Student: The target is a HigA family addiction module antidote protein from Alphaproteobacteria: MPRTRTHPGEVLREEFMKPLNLSANALALALRVPATRIGDIIRTEKPRAVTADTAIRLARYFGTSPEFWLNLQSAYDLSCTLADRGAAIERDVRPRKEVAA

The starting antibody Fv, numbered sequentially along each chain, is: VH: EVQLVESGGGLVQPGGSLRLSCAASGFTISDYAMHWVRQAPGKGLEWVASIYASLGWTYYADSVKGRFTISADTSKNTAYLQMNSLRAEDTAVYYCARDGPEDAIGYWGQGTLVTVSS VL: DIQMTQSPSSLSASVGDRVTITCRASQSILGNLAWYQQKPGKAPKLLIYSASSLESGVPSRFSGSRSGTDFTLTISSLQPEDFATYYCQQHLLARRTFGQGTKVEIK

Tutor: Every structure and outcome here comes from computed predictions rather than measurements.

Student: After heavy E102V, heavy D103P and light L30F, does binding go down?

Tutor: Yes, predicted binding falls sharply, so the start remains the parent sequence. Originally, heavy D103 hydrogen-bonds to target S65, heavy E102 grazes target N71, and light L30 rests against target E15 and F68. This candidate cannot be placed reliably on the target, so contacts cannot identify the culprit.

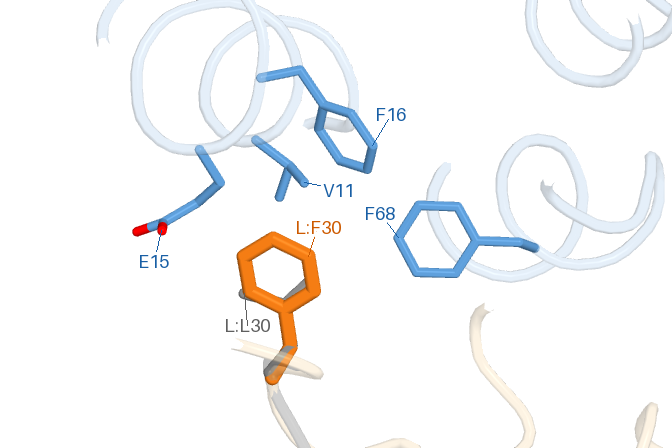
Light L30F is shown with target V11, E15, F16 and F68, with the old side chain gray, the new one orange and target residues blue. Only one of the repeated predictions is pictured each time, with dashes for its possible hydrogen bonds; a bond that most other predictions lack is treated as absent in the text.

Student: Say whether light N32Q raises binding.

Tutor: It does in the prediction, and it joins the parent sequence. In CDR-L1, N32 only brushes target F68, whereas Q32 packs against it. Glutamine's extra methylene probably supplies the reach.

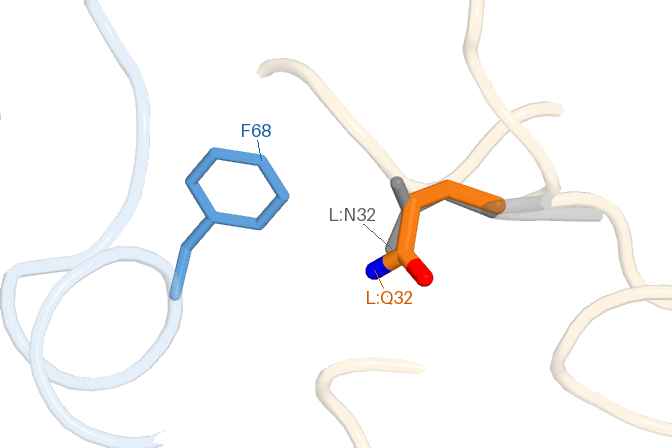
Light N32Q is shown with target F68.

Student: Is the candidate with heavy Y52R and light L30H a stronger binder?

Tutor: Yes, it is predicted to be stronger, and both substitutions are kept. In CDR-H2, Y52 has no stable contact, while R52 forms a salt bridge with target E67. Light H30 retains leucine's packing against target E15 and F68, adds V11 and L72, and hydrogen-bonds to E15. Histidine offers both a flat surface and polar atoms, but either substitution could account for the gain.

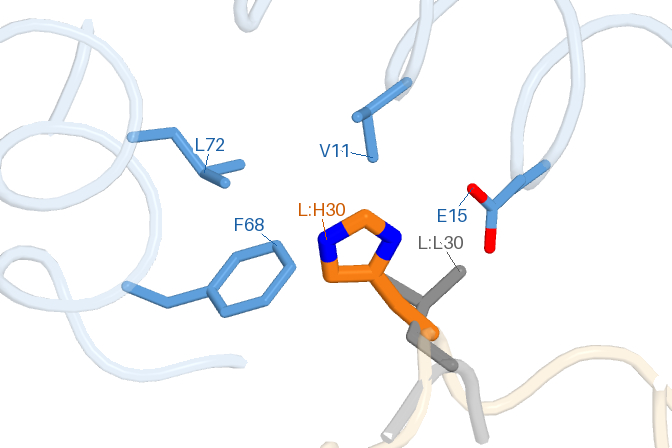
Light L30H is shown with target V11, E15, F68 and L72.

Student: With heavy W57F and E102T, what would you anticipate?

Tutor: A decline in predicted binding, so neither is kept. Heavy W57 covers target I56, A59, R60 and P66, while the smaller phenylalanine reaches only R60. Heavy T102 also loses a glancing contact with target N71. Losing tryptophan's broad ring seems the likelier cause.

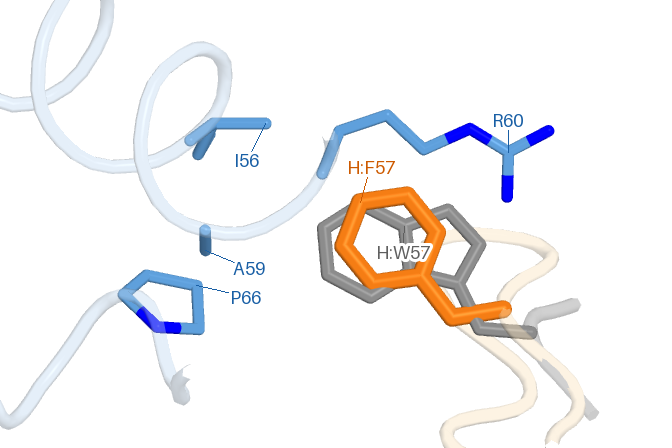
Heavy W57F is shown with target I56, A59, R60 and P66.

Student: Does binding drop after heavy E102G and D103Q?

Tutor: No, it is predicted to stay level, and the parent sequence stands. In CDR-H3, G102 gives up a faint touch on target N71. Heavy Q103 trades aspartate's hydrogen bond to target S65 for one to N71, and lies against E67 without bringing a like charge. These gains and losses may cancel.

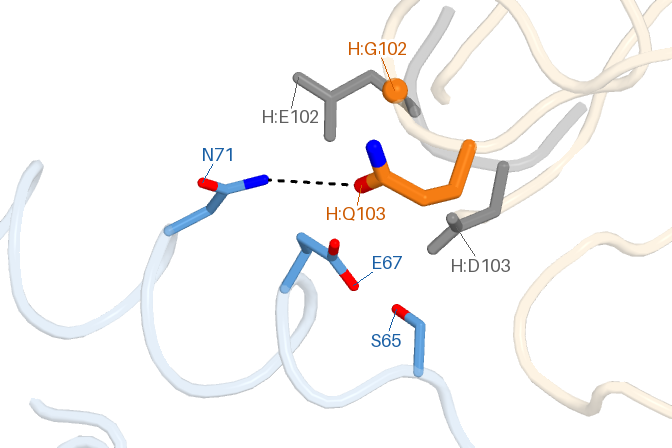
Heavy D103Q and E102G are shown with target S65, E67 and N71.

Student: Say whether heavy D103Q with light L93Y and A94Y raises binding.

Tutor: It does, as modelled, and all three carry forward. In CDR-L3, L93 only skims the target around F62, G63 and T64, whereas Y93 packs against target F16, F62 and T64. Light Y94 keeps the backbone hydrogen bond to target G63 and adds packing on T64 and S65. Heavy Q103 loses the bond to target S65 but removes a negative charge beside E67. The larger rings plausibly fill space along the target loop, though no substitution is isolated.

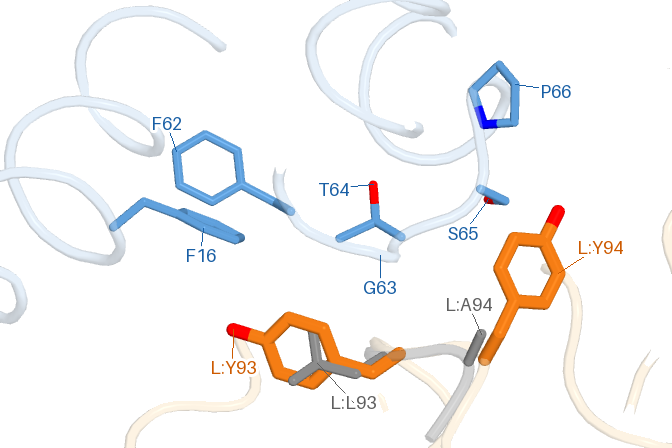
Light L93Y and A94Y are shown with target F16, F62, G63, T64, S65 and P66.

Student: Do heavy R52Y and light Q32W make a stronger binder?

Tutor: No, a far weaker one is predicted, and both are dropped. Heavy Y52 loses the salt bridge to target E67, while light W32 still meets target F68. Elsewhere, heavy L55 leaves target P66 and light L92 leaves target F16, suggesting that the bulky rings disturb the overall fit.

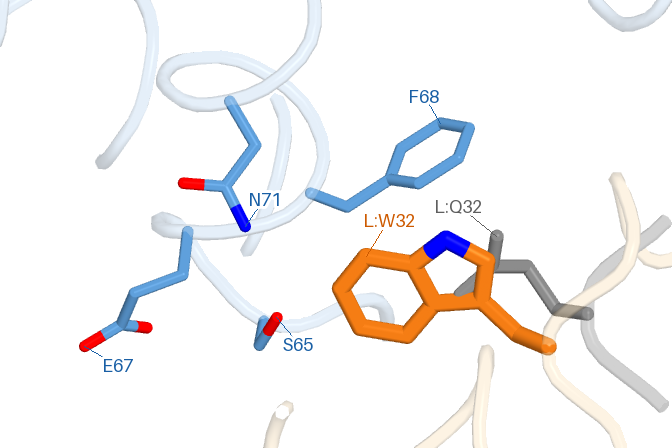
Light Q32W is shown with target S65, E67, F68 and N71.

Student: What would you expect from light Y94E?

Tutor: Essentially no change in predicted binding, so Y94 stays. Glutamate loses the packing against target T64 and S65, and heavy L55 slips off target P66. The backbone hydrogen bond to target G63 survives, and may matter more than the side chain at light 94.

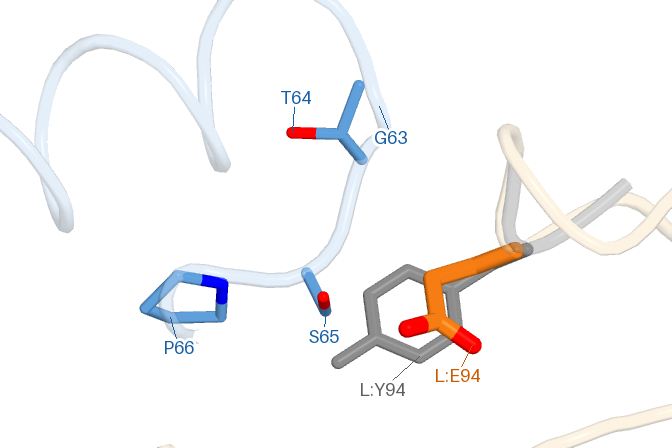
Light Y94E is shown with target G63, T64, S65 and P66.

Student: After heavy E102R, heavy Q103D and light H30L, does binding go down?

Tutor: No, computed binding holds level, and the parent sequence is unchanged. Heavy R102 replaces a hydrogen bond to target N71 with packing. Heavy D103 regains the bond to target S65 but puts its charge near E67. Light L30 loses target V11 and the hydrogen bond to E15, yet still covers E15 and F68. That shared packing may suffice, or the substitutions may offset one another.

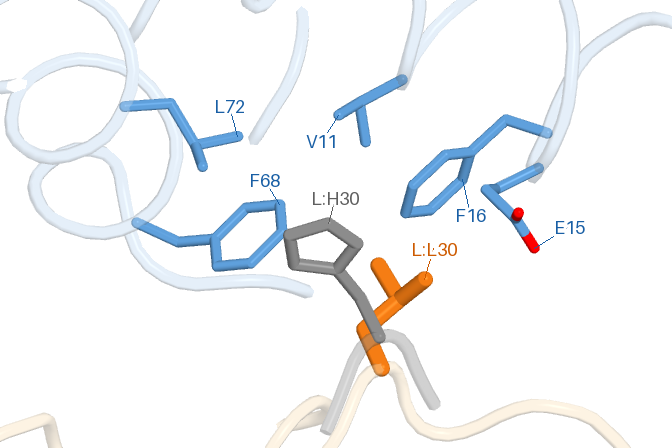
Light H30L is shown with target V11, E15, F16, F68 and L72.

Student: Say whether heavy E102T alone raises binding.

Tutor: It doesn't; predicted binding is flat, and E102 stays. Threonine loses the hydrogen bond to target N71, so that bond appears dispensable. This also points toward heavy W57F as the cause of the earlier paired decline, although the parent sequence differs.

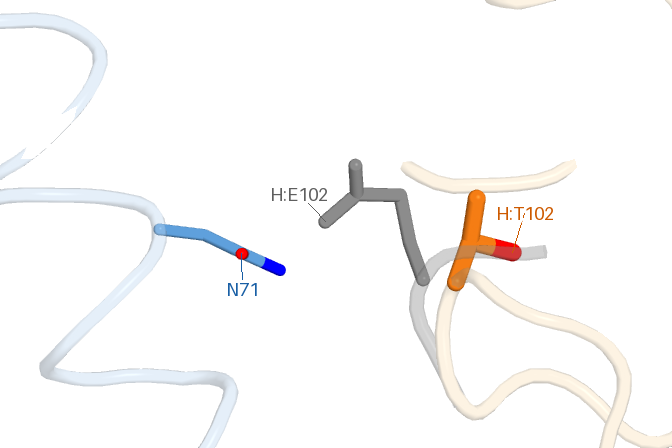
Heavy E102T is shown with target N71.

Student: Is the candidate with heavy L55Q and Q103Y stronger?

Tutor: No, it is predicted to be much weaker and is set aside. Heavy L55 rests on target P66, a nonpolar contact that glutamine fails to hold. Heavy Y103 packs against target S65 as well as E67, and heavy R52 picks up target P66, but added contacts do not rescue the candidate. The lost leucine or the bulky tyrosine could be responsible.

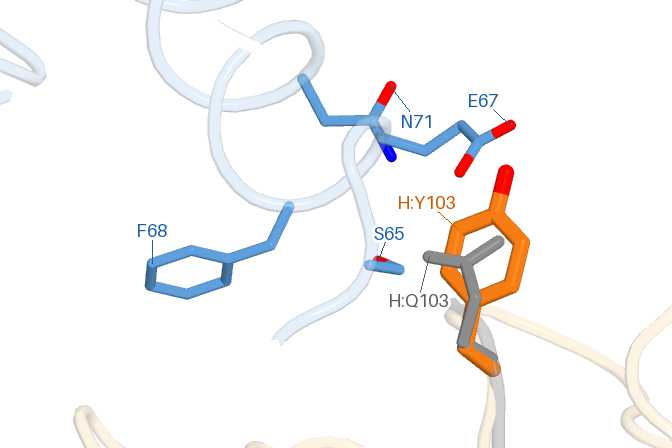
Heavy Q103Y is shown with target S65, E67, F68 and N71.

Student: What would you anticipate from light S28G and Y93G?

Tutor: A large predicted decline, so neither is kept. Light G28 lacks serine's hydrogen bond to target E15. Light G93 merely grazes target G63 and T64, where tyrosine covers F16, F62 and T64. Glycine removes both side chains and may also loosen the loops.

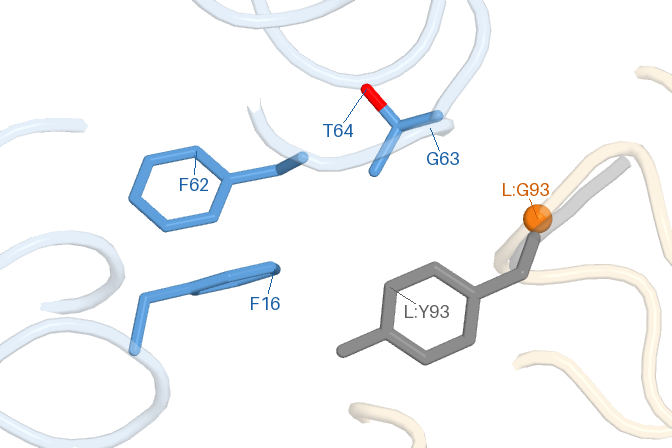
Light Y93G is shown with target F16, F62, G63 and T64.

Student: Does binding fall after heavy R52F and light L92T?

Tutor: Yes, steeply in the prediction, and the parent sequence stands. Heavy F52 cannot form the salt bridge with target E67. Light L92 touches target F16, T64 and F68, but the smaller, more polar threonine keeps only F68. Heavy W57 also loses target P66, and light Y93 loses target F62, so the cost may be spread across the interface.

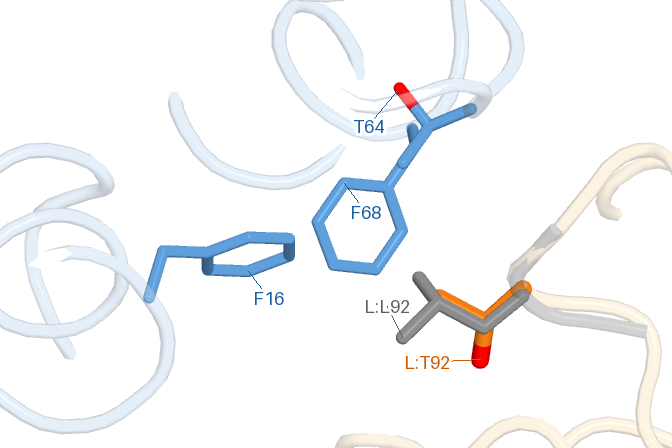
Light L92T is shown with target F16, T64 and F68.

Student: Say whether heavy R52N raises binding.

Tutor: It doesn't; modelled binding is about the same, and R52 stays. Asparagine makes no lasting contact, so the salt bridge to target E67 vanishes at little cost. Its loss alone therefore seems unlikely to explain the declines with aromatic residues here, which may reflect the rings or the accompanying substitutions.

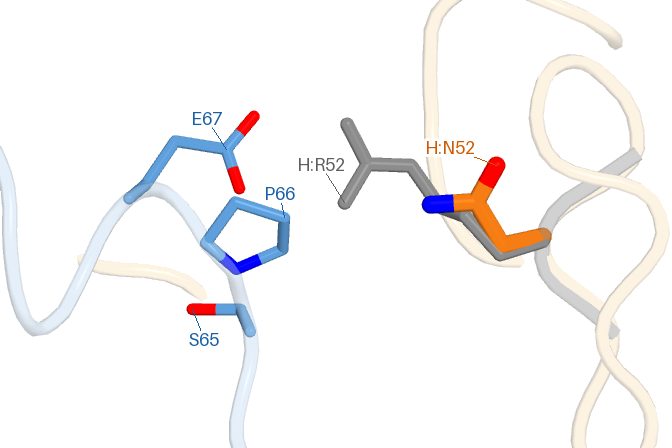
Heavy R52N is shown with target S65, P66 and E67.

Student: Do heavy R52Y, heavy Q103D and light Q32N give a stronger binder?

Tutor: No, predicted binding is far weaker, and none is kept. Heavy Y52 loses the bridge to target E67, heavy D103 swaps packing on E67 for a hydrogen bond to target S65, and light N32 scarcely reaches target F68. Heavy W57 also loses target P66. Since light N32Q helps on its own, reversing it probably contributes.

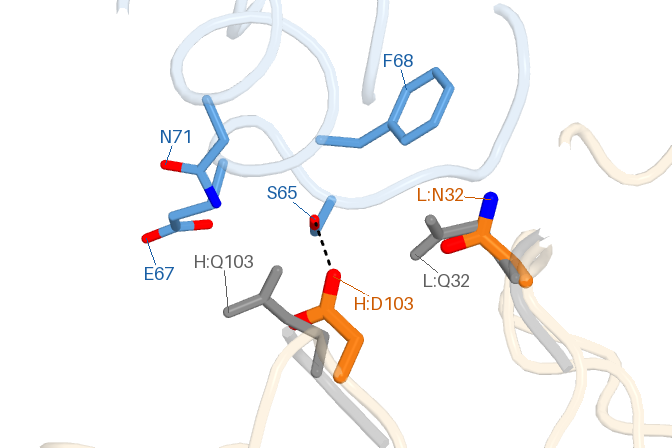
Heavy Q103D and light Q32N are shown with target S65, E67, F68 and N71.

Student: Which design is best overall?

Tutor: The one carrying heavy Y52R and D103Q with light L30H, N32Q, L93Y and A94Y. It has a confidently modelled interface and is predicted to bind far better than the start: VH: EVQLVESGGGLVQPGGSLRLSCAASGFTISDYAMHWVRQAPGKGLEWVASIRASLGWTYYADSVKGRFTISADTSKNTAYLQMNSLRAEDTAVYYCARDGPEQAIGYWGQGTLVTVSS VL: DIQMTQSPSSLSASVGDRVTITCRASQSIHGQLAWYQQKPGKAPKLLIYSASSLESGVPSRFSGSRSGTDFTLTISSLQPEDFATYYCQQHLYYRRTFGQGTKVEIK

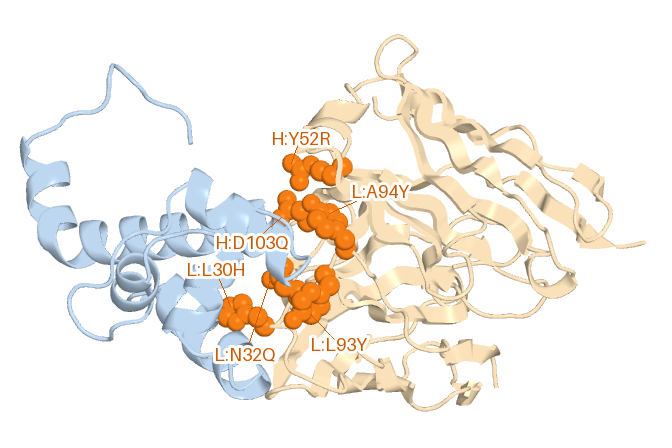
The final complex is shown with the target pale blue, the binder pale orange and side chains that differ from the start as orange spheres.

Student: What does this target want from a binder?

Tutor: The predictions favor packing over two patches. Around target F16, F62 and F68, they favor glutamine's reach at light 32, a nonpolar leucine at light 92 and a large ring at light 93. Around target I56, A59, R60 and P66, they favor a broad tryptophan at heavy 57 beside leucine at heavy 55. Light S28 and H30 supply hydrogen bonds to target E15, and the backbone of light 94 pairs with target G63. Except for light Q32, these side-chain preferences are inferred from combined substitutions.

Heavy 102 and light 94 tolerate some change, and heavy 52 accepts arginine or asparagine. The predictions disfavor candidates that shrink the main packing residues or put glycine at light 28 and 93. More tentatively, avoid aromatic rings at heavy 52, heavy 103 or light 32, and the combination of heavy V102, heavy P103 and light F30.